Reading a nanobody interface through its substitutions

The surface this nanobody covers is mostly helical, a spread of nonpolar side chains bordered by charged residues and loops. It belongs to the target, a bacterial DUF1841 domain-containing protein.

Target sequence: MKVNENLRNAIFEVIDNQINANDPVETAITLKRLMDEGYSEFEAKQFIGQALAVELFYVMKKKVPFNEARYIKNLKNLPKEPAET

Starting nanobody: EVQLLESGGGEVQPGGSLRLSCAASGFTVDEPLMSWYRQAPGKQREWVSIIVIDELTLYAESVKGRFTISRDNAKNTLYLQMSSLRAEDTAVYYCARLKEDSPSEFLYGYVDYWGQGTLVTVKP

The two are predicted to dock like this:
């Protein structure tokens, strides 16, 4: 199954905005950690994008607020598949 | 029955503006990912813009800064505000609904319904 490159690139823009704003601080910390573990910057952003996609999906489909605690927990557990609960 | 009906196309001079509308029925426009695509004569249909939530809108590089996607949930209508139009923007513009079944598949969405299209012509 092929990733939608335009959507991925836009998700990367959200990640870059989080890093530039240092909000949440855990995004930049996670990017550095994954790269220290041997992933490329691109691969690390793909993993972070999966955690972000969980929150965007729930905001869009379930009309609930962005769950920052779940997002941060998922970031800390990457590259494990993000929890959806 | 799902329907998507575009309107607002027409002829415009370079540098001009148009607003396209897509009236949706059979679903609420804020539930799925909604997107605009376009197809220029002799070219493949290409992605233009997507709205994930009102605060997160995404654009193809070729239209970034010139086009704005939005929606009016009370009217169940998706919009594309186009400005600074160029000859290369000439195309049939399509409203599209994307299908995505789970958070893990969010990035792999595909179009499950297309509108009929509305023609935008930017005169030389």

Every structure and change in binding here is computed, not measured. Numbering runs sequentially along each chain and follows no antibody scheme. Each nanobody mutant is compared with the reference, the best design so far, initially the starting sequence.

Q: In the binder's CDR3, E100 forms a salt bridge with target K61. What follows from E to P at position 100?

A: Predicted affinity rises, and this mutant becomes the reference. P100 rests against target M60. The salt bridge goes, as does binder E31's hydrogen bond to target K61, but nonpolar contact and a stiffer loop may outweigh the losses.

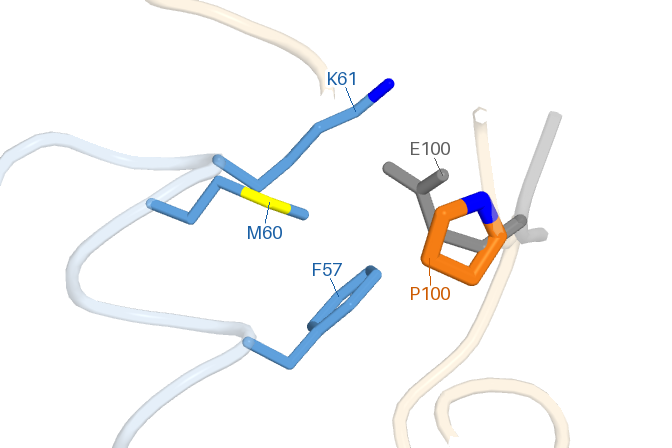
E to P at position 100, with the old side chain gray, the new one orange, and target F57, M60 and K61 blue. Each close-up shows one of several predicted models, with close polar atoms joined by dashes; the text counts only contacts that most of the models share.

Q: Binder P103 lies against target V54, F57 and E84. What does P to G at position 103 do?

A: The modelled interface deteriorates sharply, so proline stays. No reliable binding arrangement emerges, probably because glycine both removes the contacting ring and loosens CDR3.

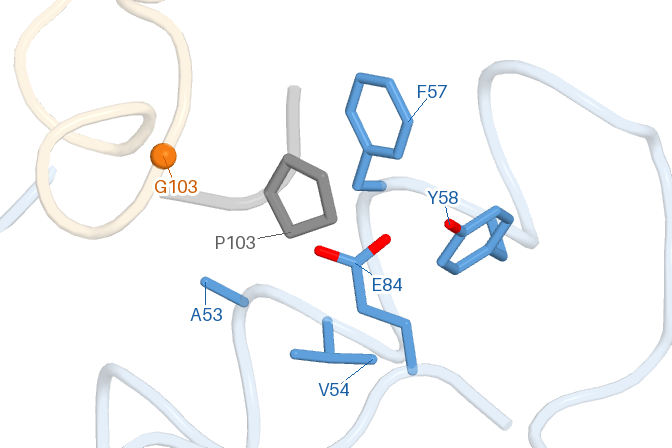
P to G at position 103, laid onto the earlier pose, with target A53, V54, F57, Y58 and E84.

Q: In CDR2, L58 touches target A10 and E13. How about L to K at position 58?

A: This is a poorer predicted binder, and leucine is retained. The mutant cannot be placed with confidence. Although target E13 offers an opposite charge, the site seems to prefer a nonpolar residue.

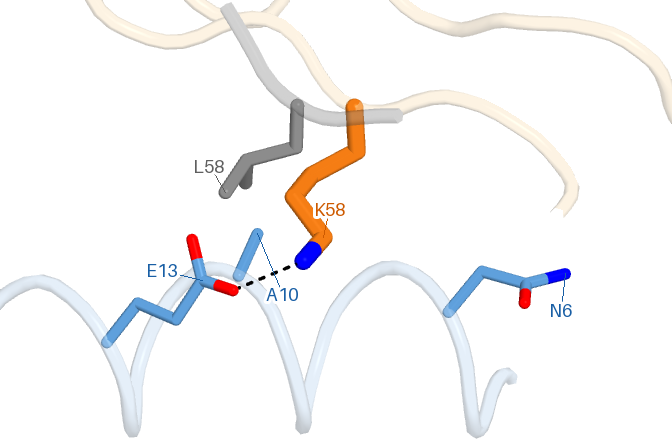
L to K at position 58, with target N6, A10 and E13.

Q: In CDR1, E31 only grazes target M60 and K63. What comes of E to F at position 31?

A: Predicted affinity falls, and the reference stands. Binder F31 and P32 both settle against target M60, so the contacts do not explain the decline.

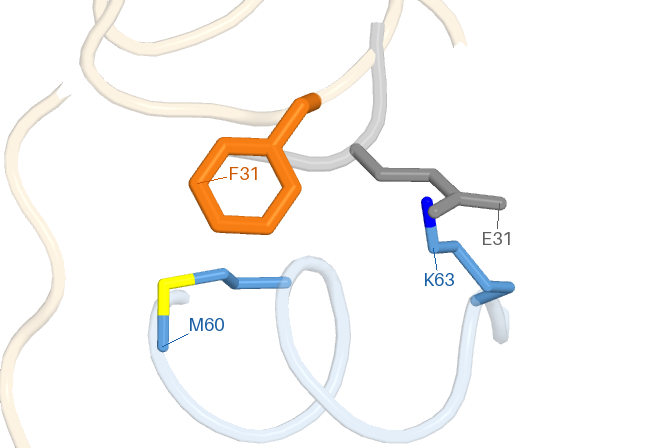
E to F at position 31, the old binder laid onto the new pose, with target M60 and K63.

Q: Return to binder L58, beside target A10 and E13. What about L to V at position 58?

A: Predicted affinity is about the same, and leucine stays. Valine keeps target A10 but not E13, suggesting that the latter contact adds little.

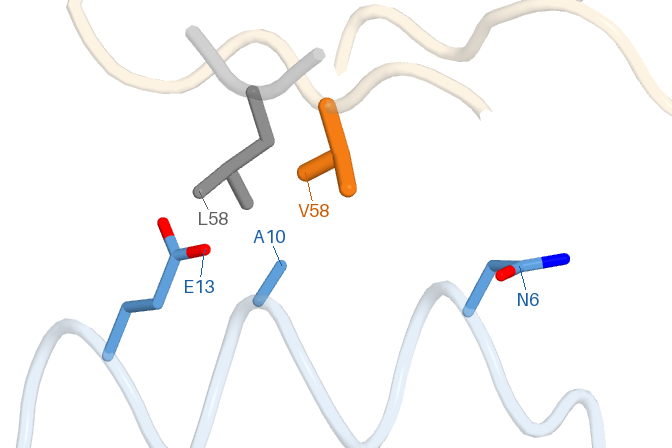
L to V at position 58, with target N6, A10 and E13.

Q: P32 in CDR1 just brushes target M60. Does P to A at position 32 matter?

A: The modelled interface holds steady, with no change of reference. Alanine makes the same marginal contact, so the ring appears dispensable.

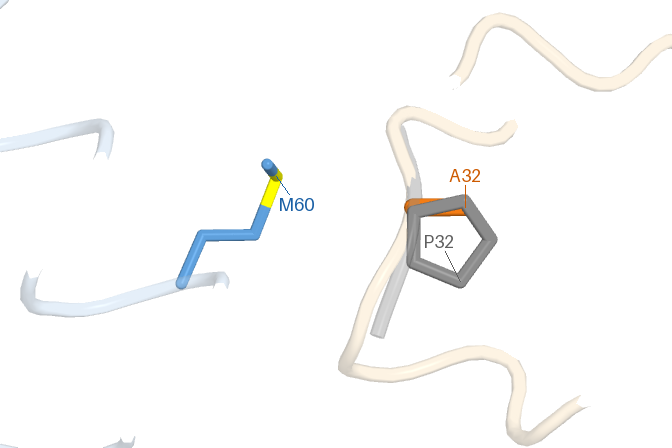
P to A at position 32, with target M60.

Q: V111 in CDR3 has no consistent contact with the target. What happens with V to L at position 111?

A: The modelled interface improves, and the substitution is carried forward. L111 meets target E5, and their backbones share a hydrogen bond. Binder L107 gains contact with target R8 and G49, and binder L56 with target V59. The longer side chain may help seat the whole loop.

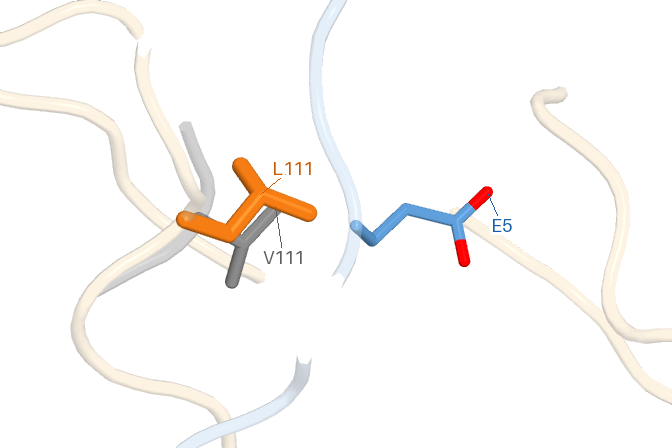
V to L at position 111, the old binder laid onto the new pose, with target E5.

Q: Binder P32 still skims target M60. What of P to V at position 32?

A: Predicted affinity hardly moves, so proline remains. Valine also scarcely reaches the methionine.

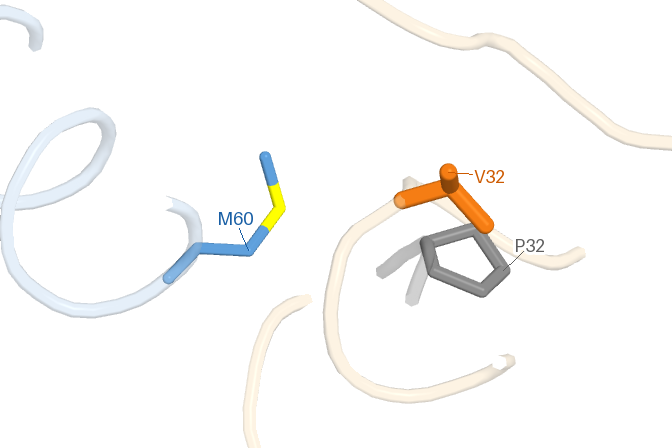
P to V at position 32, with target M60.

Q: I53 in CDR2 sits against target V59. How does I to F at position 53 fare?

A: It gives a poorer predicted binder and is set aside. F53 still touches target V59, but binder V52 and L56 lose that contact, and binder L107 loses target R8. The ring may displace its neighbors, at a cost that a salt bridge from binder K64 to target E13 does not repay.

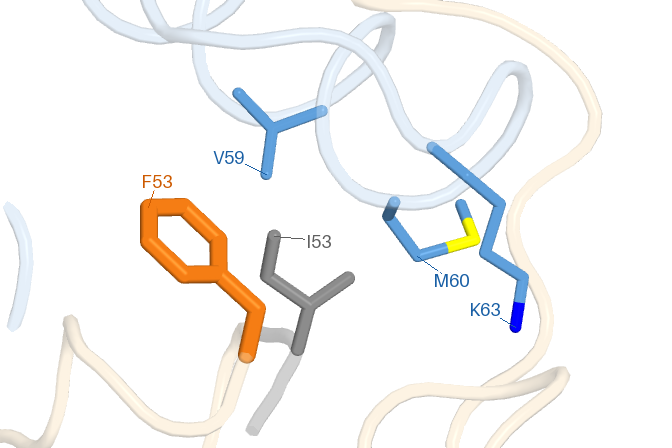
I to F at position 53, with target V59, M60 and K63.

Q: Binder E31 makes only glancing contact with target M60. What would E to Y at position 31 bring?

A: The modelled interface deteriorates, and glutamate stays. Y31 leans on target K61 and the binder shifts, gaining some contacts while its I50 and V52 lose target L7 and V59, respectively. Taken with phenylalanine, this suggests that large rings suit position 31 poorly.

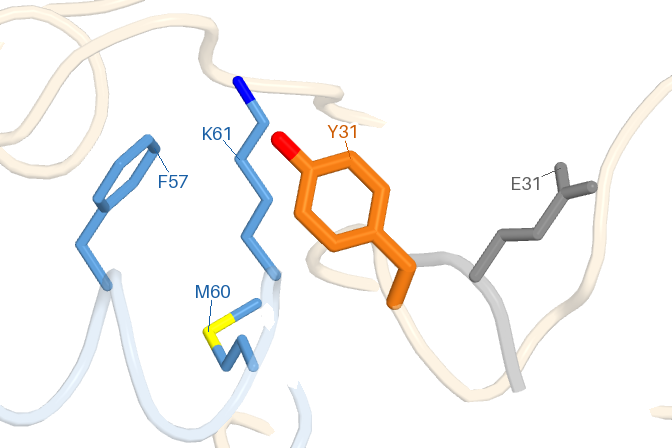
E to Y at position 31, with target F57, M60 and K61.

Q: F106 in CDR3 contacts target L7, L56, F57 and M60. What do you expect from F to I at position 106?

A: Predicted affinity rises greatly, making this the reference. I106 keeps target L56 and F57 and trades L7 and M60 for I11 and A53. A compact, branched side chain probably fits between these helices better than a broad ring.

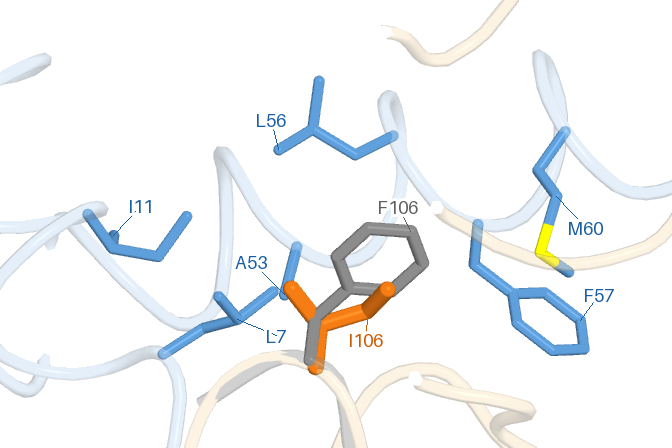
F to I at position 106, with target L7, I11, A53, L56, F57 and M60.

Q: Binder L58 now lies against target V14 and L56. What does L to F at position 58 change?

A: The mutant is a comparable predicted binder and is not adopted. Phenylalanine touches the same pair, consistent with a site that accepts nonpolar residues of several sizes.

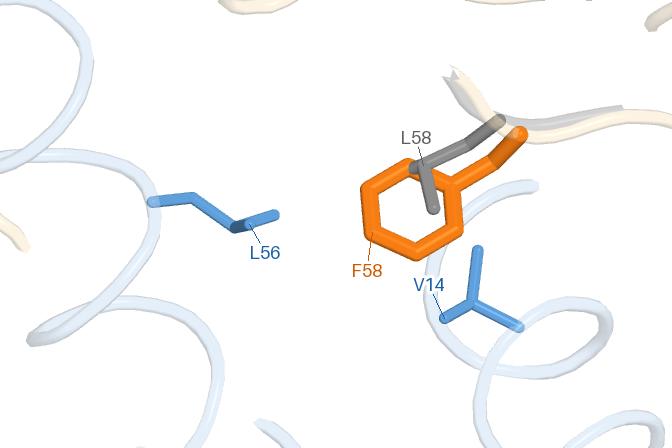
L to F at position 58, with target V14 and L56.

Q: Binder I106 nestles among target I11, A53, L56 and F57. Where does I to Y at position 106 lead?

A: Predicted affinity falls steeply, and isoleucine is kept. The mutant finds no dependable placement. Tyrosine likely crowds this nonpolar site and brings a hydroxyl that is costly to bury.

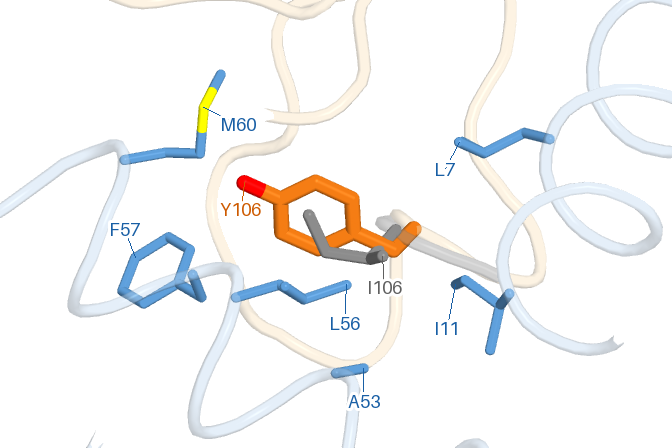
I to Y at position 106, with target L7, I11, A53, L56, F57 and M60.

Q: Binder P32 remains at the fringe of target M60. With binder I106 present, how does P to V at position 32 behave?

A: Again the modelled interface is neither better nor worse, and proline stays. Valine's contact remains faint.

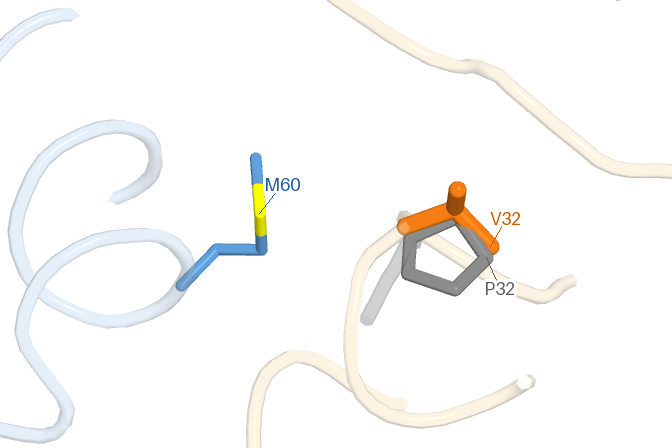
P to V at position 32, with target M60.

Q: Y59 in CDR2 has a backbone hydrogen bond with target N17. What results from Y to H at position 59?

A: Predicted affinity stays level, and the reference holds. H59 only brushes target N17, while binder Y37 gains a hydrogen bond to the backbone of target N6, perhaps compensating.

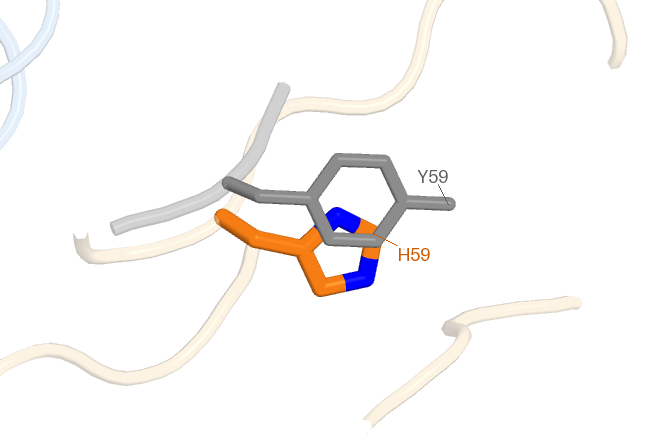
Y to H at position 59, with no target residue near enough to draw.

Q: Y110 in CDR3 rests on target N4 and E5. And Y to N at position 110?

A: There is little change in predicted affinity, and tyrosine remains. N110 lightly touches target E5 and N6, and binder W114 loses target V3, so these peripheral contacts seem to matter little.

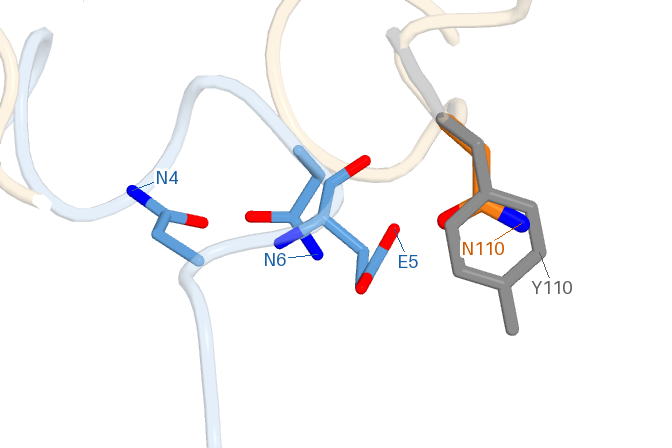
Y to N at position 110, with target N4, E5 and N6.

Q: Binder I106 touches target I11, A53, L56 and F57. How does I to M at position 106 compare?

A: The modelled interface deteriorates, so isoleucine stays. M106 loses target I11 while keeping the others, and binder L107 gains a backbone hydrogen bond with target R8. Flexible, unbranched methionine may fill the site less snugly.

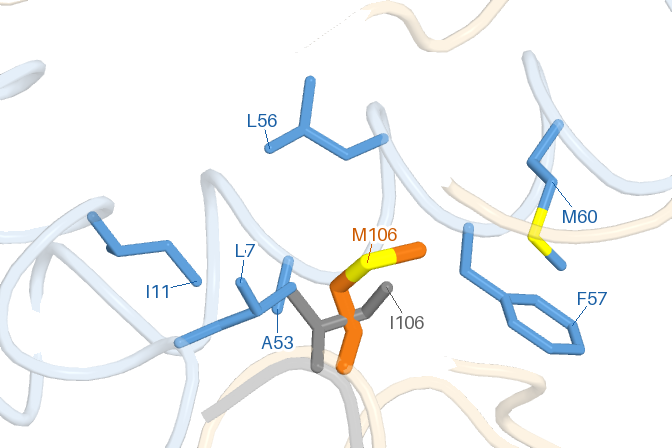
I to M at position 106, with target L7, I11, A53, L56, F57 and M60.

The best design overall combines E to P at position 100, V to L at position 111 and F to I at position 106. It is a far better predicted binder than the start, with a confidently modelled interface.

Final nanobody: EVQLLESGGGEVQPGGSLRLSCAASGFTVDEPLMSWYRQAPGKQREWVSIIVIDELTLYAESVKGRFTISRDNAKNTLYLQMSSLRAEDTAVYYCARLKPDSPSEILYGYLDYWGQGTLVTVKP

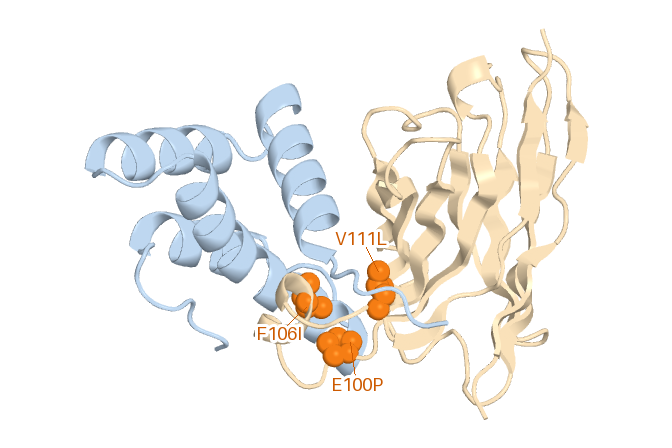
The final complex, with the target pale blue, the binder pale orange and side chains that differ from the start as orange spheres.

Against this target, the predictions favor a closely fitting, nonpolar CDR3. They prefer isoleucine at binder position 106, against target I11, A53, L56 and F57; prolines at 100 and 103, around target F57; and leucine at 111, its backbone bonded to target E5. In CDR2, they favor isoleucine at 53 beside target V59 and a nonpolar residue at 58, where size matters less.

Binder positions 32, 59 and 110 tolerate the substitutions tried. The predictions argue against aromatic rings at 31, 53 and 106, methionine at 106, glycine at 103 and lysine at 58.